Design review of a nanobody against a Pseudomonas cyclophilin-like domain-containing protein

The surface that the starting nanobody covered on this Pseudomonas cyclophilin-like domain-containing protein was a patch of aromatic and aliphatic side chains on beta strands, together with neighbouring loops and lysines. Every structure and effect described here was computed rather than measured.

Target sequence: MNITIASIVKSTNNKILVEYSTPYGKSLSVFTGPPPKANQKLDVEINIDDEFIWGENLIPSTKNAPSISFDLGFTYITGELIAIEDDGCGALRIGDAIILISIEQKKIILPIFVDIIAKEISIHPTNI

Starting nanobody: QVQLQESGGGLVQPGGSLRLSCAASGFTLNAFNMSWVRQAPGEGREWVSSILRNGKLPYYADSVKGRFTIARDNVKNTLYLLMDSLKSDDTAVYYCARWTLTEDRSTSWGQGTQVTVSS

A model of the two together, with the target as the first chain:
């Protein structure tokens, strides 16, 4: 996913926190990699380590377009859930990006748009 | 009528402790996501801690992790923030907030309680 770094909010030995814009909205996440610069354009992969449970941090959405935002300490994502494997691995599509997530099993016809909240989210610059 | 009433703020010395309370009325506390947010003078709002509906594991900002504890008492319909090892940087008005992951994502706020950490 192509992003633009807006600012470095926090930079410590263990954690870099950045504000950034995507085609789908603005967000704030942990950045894993060499410290970026303000206004730097990057291609990143998004990693989400949250466990998603229907009705808690994951619901069906009535929206029909992807979005990303940050508020109240959480990242809010609207995307397409395109697959749920028997082992609980889900595939979440956000525009051109696919993110693998840990998701509770549910008997449901896919794809559908979902709204999620995520706390364990990081962005990783791609070396490709 | 949804109401959130914070209390338990005050003046405390560095290293001291406080317990904040957020009494909820007009809704069942565990049916909603609950958060503590603080605002220092001249600053934007800073997220402090959250507990999700039906969720068991609380979330904390790095600045408060290990020092603050969020707790929910469903019998008293009250949210707590136990604050230990208080620092001058913790001086702020503390608000509790009720929110859900619905399509309009409405947030309800309390009036706030002042915490002042000063020697």
């Amino acid at each position: 996913m192509n992003i633009t770094i807006a600012s470095i909010v926090k930079s410590t030995n263990n954690k870099i926190l950045v504000e950034y814009s995507t085609p789908y909205g603005k967000s704030l996440s942990v950045f894993t990699g060499p410290p970026p610069k303000a206004n730097q354009k990057l291609d990143v992969e998004i990693n989400i380590d949250d466990e998603f449970i229907w009705g808690e941090n994951l619901i069906p959405s009535t929206k029909n377009a992807p979005s990303i935002s940050f508020d109240l300490g959480f990242t809010y994502i609207t995307g397409e859930l395109i697959a749920i494997e028997d082992d609980g691995c889900g595939a979440l599509r956000i525009g051109d990006a696919i993110i693998l997530i840990s998701i509770e099993q549910k008997k449901i016809i896919l794809p559908i748009f979902v709204d999620i909240i995520a706390k364990e989210i990081s962005i990783h610059p791609t070396n490709i | 009528q949804v109401q959130l009433q914070e209390s338990g703020g005050g003046l405390v010395q560095p290293g001291g402790s406080l317990r904040l309370s957020c009494a909820a009325s007009g809704f069942t506390l565990n049916a909603f996501n609950m958060s503590w947010v603080r605002q220092a003078p001249g600053e934007g709002r800073e997220w402090v801690s959250s507990i999700l509906r039906n969720g068991k594991l609380p979330y904390y900002a790095d600045s408060v992790k290990g020092r603050f504890t969020i707790a929910r008492d469903n019998v008293k319909n009250t949210l707590y923030l136990l604050m230990d090892s208080l620092k001058s940087d913790d001086t702020a008005v503390y608000y509790c907030a009720r929110w859900t992951l619905t399509e309009d994502r409405s947030t309800s706020w309390g009036q706030g309680t002042q915490v002042t950490v000063s020697s």

Numbering is sequential along each chain and follows no antibody scheme. At the start, the binder's framework residues Trp47 and Trp109 lay against target Leu72, its CDR2 covered target Phe74, and its CDR3 reached across target Ile59, Tyr76 and Ile117. Each trial was built on the best design so far, called the incumbent, and compared with it.

Trial 1 made the substitution N33V in CDR1, where the asparagine had grazed target Ile117. With N33V, the binder's predicted hold on the target loosened greatly, and the starting design was kept. The variant could not be placed reliably on the target. So light a contact does not explain the loss, but the asparagine may have supported the shape of the binding loops.

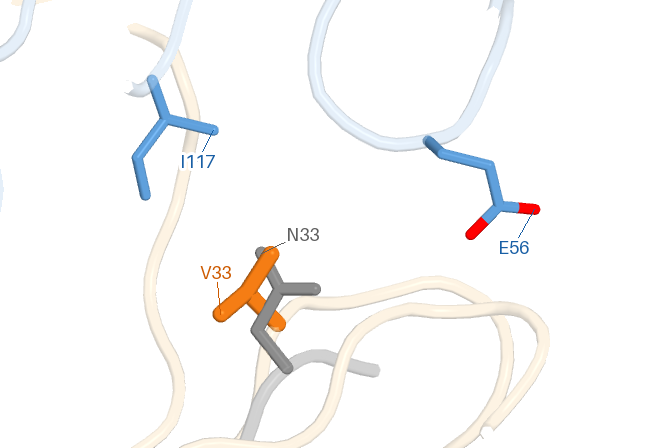
N33V near target Glu56 and Ile117, with the old side chain in gray, the new one in orange and target residues in blue. Here and below, any dashes link polar atoms that lie close in one sampled model; the text follows the consensus of the predictions, so the two can differ.

Trial 2 made L57R in CDR2, at a leucine with no consistent target contact. Predicted affinity increased, and the variant became the incumbent. The arginine found no lasting partner either, so direct contacts do not explain the gain. Longer-range attraction to nearby acidic residues, such as target Asp50, is one possibility.

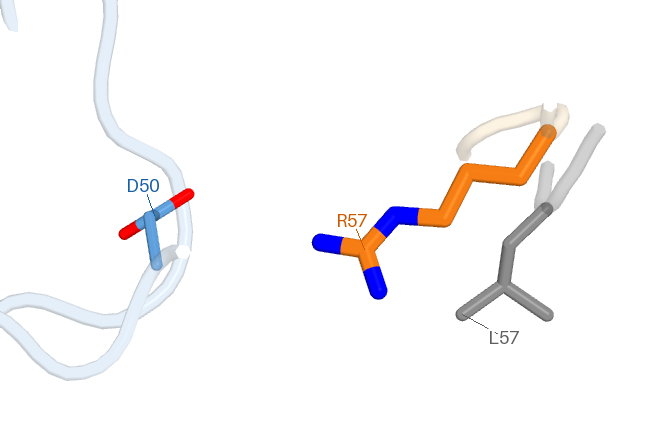
L57R, shown with target Asp50.

Trial 3 made T102G in CDR3, where the threonine had no regular contact with the target. The prediction gave reason to expect stronger binding, and T102G was carried forward. The glycine lightly touched target Ile59, Lys63 and Asp115, while binder Leu101 came off target Tyr76. Removing a branched side chain may have let the loop bend more freely and settle closer to this surface.

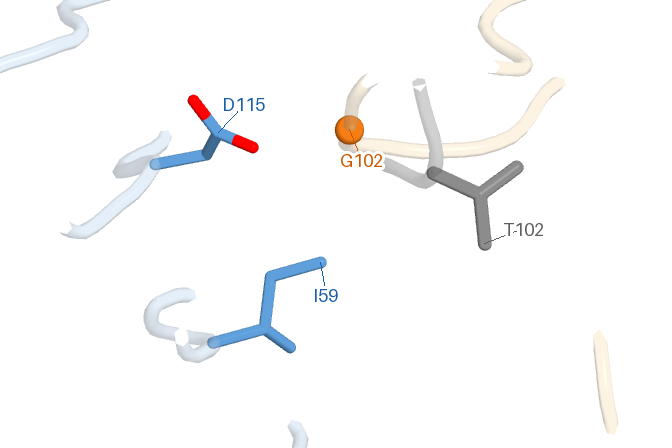
T102G beside target Ile59 and Asp115.

Trial 4 combined R57E and Y59N in CDR2 with L101Y in CDR3. The arginine had grazed target Glu56, the tyrosine had rested on target Phe74 and Lys119, and the leucine on target Ile59 and Asp115 through Ile117. The prediction placed the combination below the incumbent, and it was dropped. Binder Tyr101 hydrogen-bonded to the backbone of target Glu56 and Leu58, but binder Asn59 and Trp47 both lacked the earlier contact with target Phe74. Uncovering that ring, or bringing a glutamate near acidic residues, may have outweighed the new bonds.

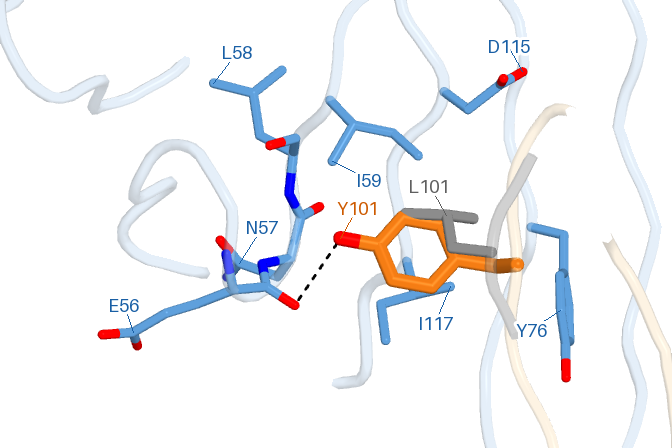
L101Y among target Glu56, Asn57, Leu58, Ile59, Tyr76, Asp115 and Ile117.

Trial 5 combined Y59M in CDR2 with G102W and E103D in CDR3. The tyrosine had covered target Phe74 and Lys119, the glycine had skimmed target Ile59, Lys63 and Asp115, and the glutamate had hydrogen-bonded to target Thr62. The modelled hold loosened sharply, and the incumbent stayed. No dependable bound arrangement emerged. Tryptophan may have crowded the glycine's site, although losing the aromatic ring at binder position 59 could also have mattered.

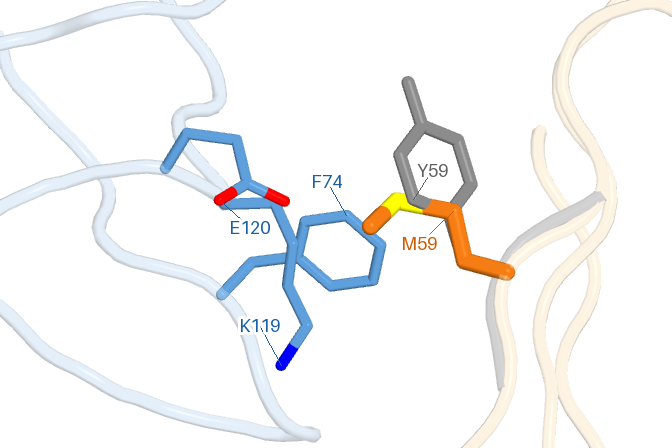
Y59M laid onto the earlier design's pose, with target Phe74, Lys119 and Glu120.

Trial 6 made E103G, removing the CDR3 side chain that hydrogen-bonded to target Thr62. Predicted affinity was about maintained, and the incumbent kept its glutamate. The glycine brushed target Lys63 and Asp115, and binder Leu101 gained contact with target Asn57. The lost bond was probably worth little, as is common where water competes for polar groups, or else the new contacts offset it.

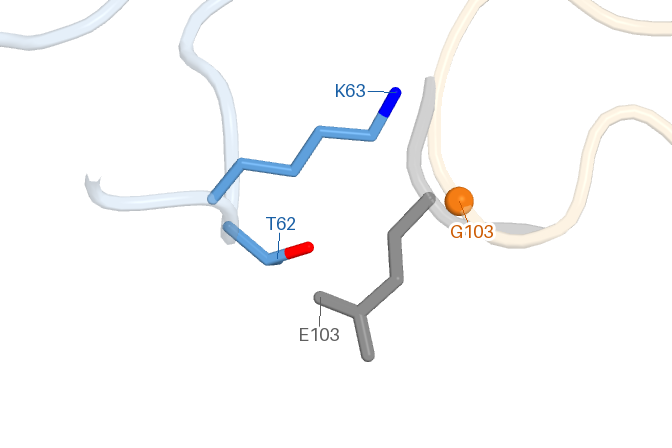
E103G beside target Thr62 and Lys63.

Trial 7 made L101F in CDR3, where the leucine had lain against target Ile59, Asp115, Ile116 and Ile117. There was reason to expect stronger binding, and this variant became the incumbent. The phenylalanine kept those partners and added target Glu56, Asn57 and Tyr76. Binder Leu52 gained target Phe74, and binder Glu103 gained hydrogen bonds to target Ser61 and the Thr62 backbone, although binder Trp99 left target Leu72. The broad ring probably filled this partly hydrophobic site more completely. Tyrosine had made similar contacts in trial 4, so that loss may have come from its hydroxyl or from the accompanying substitutions.

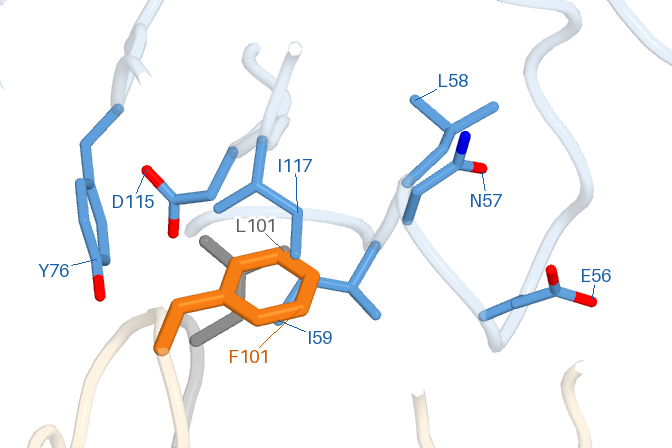
L101F among target Glu56, Asn57, Leu58, Ile59, Tyr76, Asp115 and Ile117.

Trial 8 applied N33V to the new incumbent, whose CDR1 asparagine still only grazed target Ile117. The prediction placed it far below the incumbent, and it was discarded. The valine had no stable target contact, binder Phe101 lost target Glu56 and Ile116, and binder Glu103 lost its bond to target Ser61. Large losses in both backgrounds suggest an indirect role for the asparagine, perhaps in positioning CDR3.

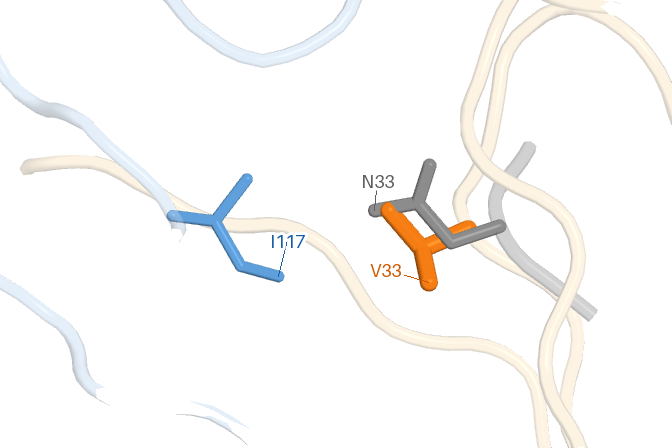
N33V, shown with target Ile117.

Trial 9 combined R53T in CDR2 with W99F and G102Y in CDR3. The arginine had hydrogen-bonded to the backbone of target Gly55, the tryptophan had covered target Phe74, Tyr76 and Ile117, and the glycine had skimmed target Ile59, Lys63 and Asp115. The predicted hold loosened greatly, and none was kept. Binder Phe99 retained only target Tyr76, Thr53 lacked the backbone bond, and Tyr102 just reached target Ile59. As in trial 5, a bulky replacement for the glycine accompanied a large loss, which casts suspicion on it without isolating it.

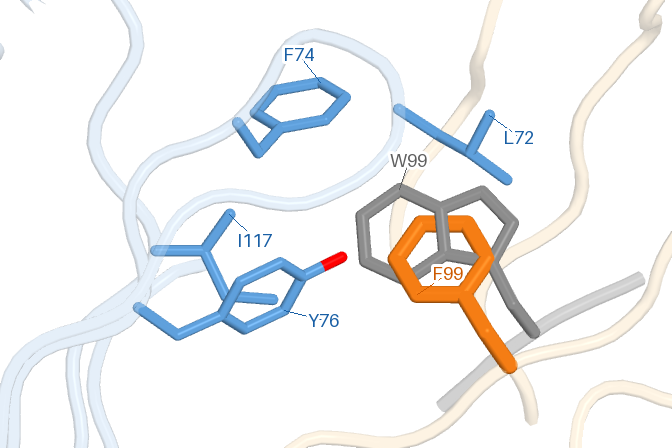
W99F with target Leu72, Phe74, Tyr76 and Ile117.

Trial 10 made T107I in CDR3, at a threonine in slight contact with target Leu72. Computed affinity stayed near that of the incumbent, which was retained. The isoleucine settled against target Leu72, and binder Trp47 and Trp99 gained contacts there, but binder Trp109 lost its own. Packing around this leucine seems to have been redistributed with little net benefit.

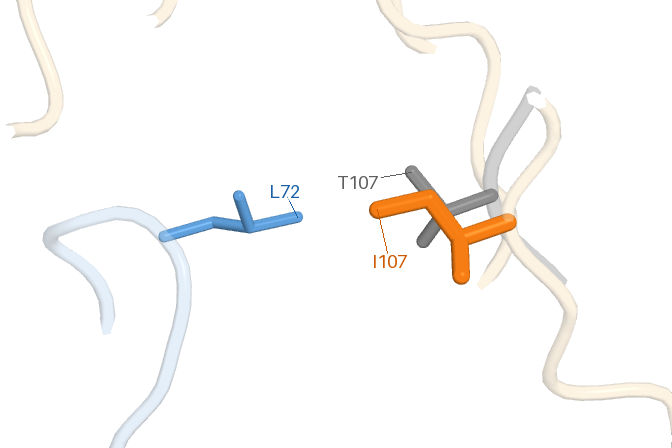
T107I beside target Leu72.

Trial 11 made R53T alone, replacing the CDR2 arginine bonded to the backbone of target Gly55. Binding was expected to be neither appreciably stronger nor weaker, and the arginine stayed. The threonine only brushed target Gly55 and Glu56, so the bond appeared dispensable. The loss in trial 9 therefore more likely involved W99F, G102Y or an interaction among the substitutions.

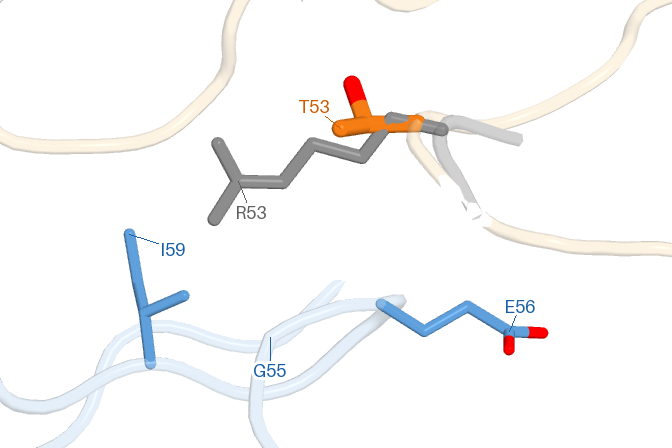
R53T with target Gly55, Glu56 and Ile59.

Trial 12 made R105P in CDR3, where the arginine had leaned on target Tyr76. The prediction placed it roughly level with the incumbent, and it was not adopted. The proline had no persistent target contact, but the backbone of binder Gly102 gained a hydrogen bond to target Lys63, and binder Leu52 traded target Phe74 for Asn57. Small rearrangements may have compensated for whatever the arginine contributed.

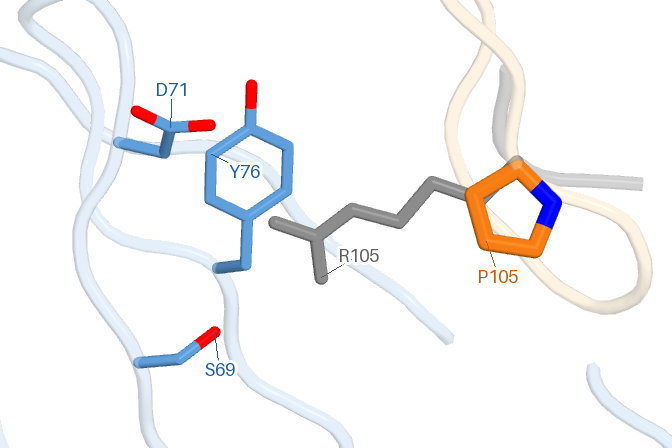
R105P with target Ser69, Asp71 and Tyr76.

Trial 13 made N54Y in CDR2, at an asparagine that skimmed target Gly55 and Glu56. The modelled hold was essentially unchanged, and the incumbent stood. The tyrosine touched the same residues just as lightly, suggesting that this stretch of target loop offered a ring little surface to bury against.

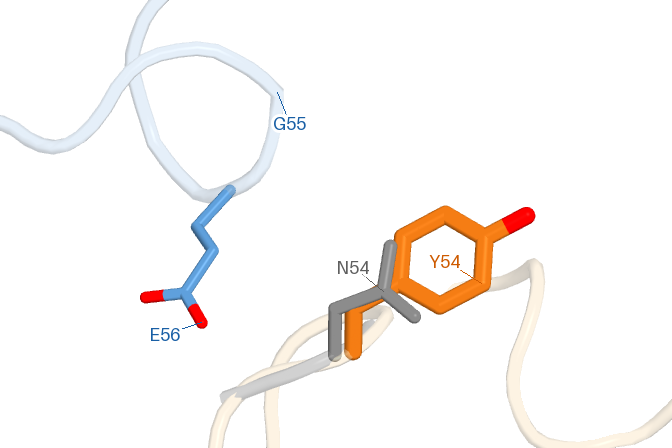
N54Y beside target Gly55 and Glu56.

Trial 14 made R105W, again replacing the CDR3 arginine that rested on target Tyr76. Predicted affinity decreased relative to the incumbent, and the substitution was dropped. The tryptophan still met target Tyr76, but binder Leu52 lost target Glu56 and Phe74, and binder Phe101 also lost target Glu56. Proline had been tolerated despite some of the same losses, so the bulk of the indole is a likelier cause than the missing charge.

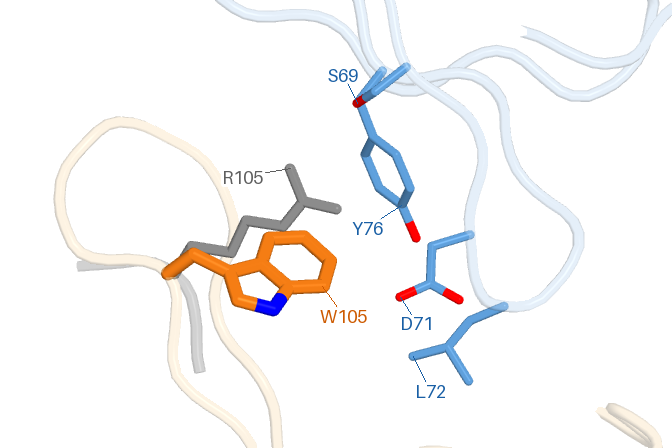
R105W with target Ser69, Asp71, Leu72 and Tyr76.

Trial 15 combined L29V in CDR1, K56N in CDR2 and W99I in CDR3. Neither the leucine nor the lysine had engaged the target consistently, whereas the tryptophan had lain across target Phe74, Tyr76 and Ile117. There was reason to expect stronger binding, and all three entered the incumbent. Binder Val29 and Asn56 had no regular partners, and Ile99 only grazed target Leu72 and Tyr76. Binder Asn54 gained a hydrogen bond to the backbone of target Gly55, while binder Leu52 and Phe101 lost some packing. These contacts do not readily explain the gain, and no single substitution can be credited.

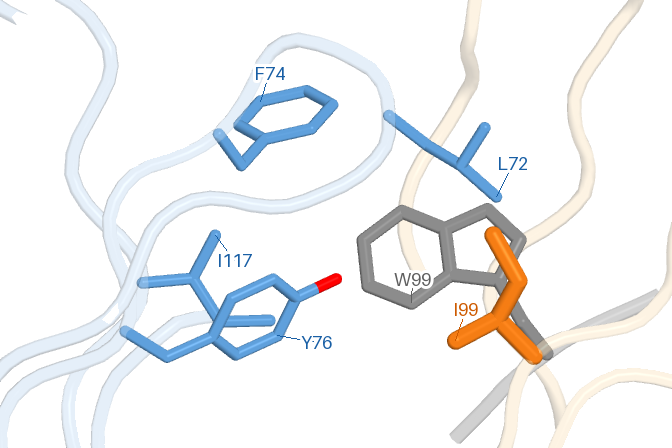
W99I with target Leu72, Phe74, Tyr76 and Ile117.

Trial 16 combined T100D, E103G and T107I in CDR3. Binder Thr100 had lacked a stable partner, Glu103 had hydrogen-bonded to target Thr62, and Thr107 had brushed target Leu72. The prediction placed the set about level with the incumbent, which remained. The glycine's backbone hydrogen-bonded to target Lys63 and Asp115, the aspartate found no lasting contact, and the isoleucine grazed target Asp71 and Leu72. The polar contacts may simply have been an even exchange, consistent with the neutral results for E103G and T107I separately.

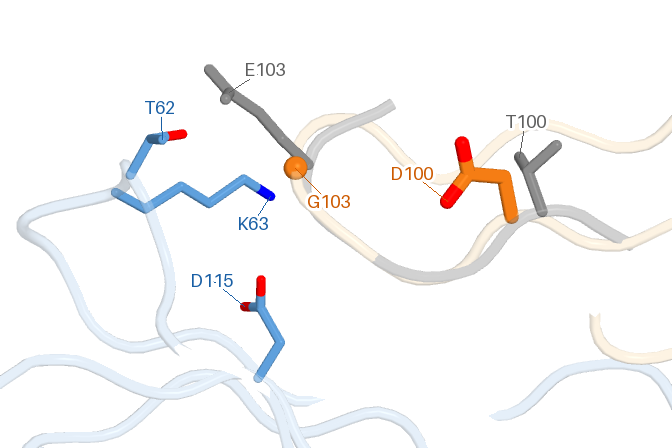
E103G and T100D with target Thr62, Lys63 and Asp115.

The best design overall came from trial 15 and carried L29V, K56N, L57R, W99I, L101F and T102G. It was predicted to bind far better than the starting nanobody, and its interface was modelled with confidence.

Final nanobody: QVQLQESGGGLVQPGGSLRLSCAASGFTVNAFNMSWVRQAPGEGREWVSSILRNGNRPYYADSVKGRFTIARDNVKNTLYLLMDSLKSDDTAVYYCARITFGEDRSTSWGQGTQVTVSS

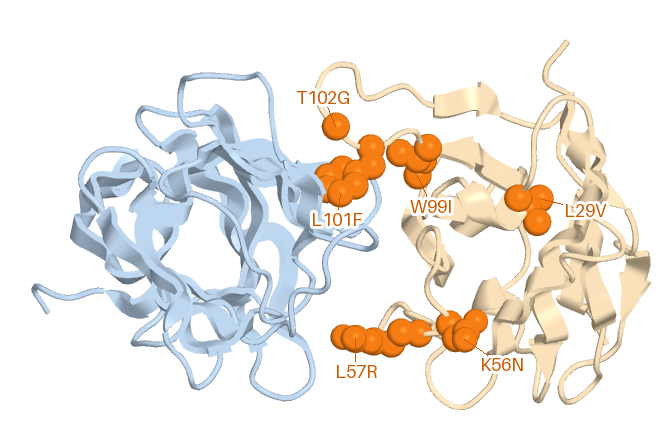
The whole final complex, with the target in pale blue, the binder in pale orange and the side chains that differ from the start as orange spheres.

Taken together, the predictions favored a binder that covered the target's hydrophobic patch from both ends. At one end, binder position 101 did better with phenylalanine than leucine against target Asn57 through Ile59 and Asp115 through Ile117. At the other, binder Val37, Trp47 and Trp109 gathered around target Leu72, while binder Trp47, Ser50, Leu52 and Tyr59 covered target Phe74. Of these, only Tyr59 was varied, and only in combinations that fared worse. Salt bridges joined binder Asp62 to target Lys15 and binder Arg105 to target Asp71.

Elsewhere on the binder, the predictions favored asparagine at 33, arginine at 57 and glycine at 102, despite their sparse contacts, and isoleucine at 99 in company with Val29 and Asn56. Positions 53, 54, 103 and 107 tolerated the replacements tried without benefiting. The predictions argued against valine at 33 and tryptophan at 105 and, less certainly because other substitutions came with them, against large aromatics at 102 or removal of the ring at 59.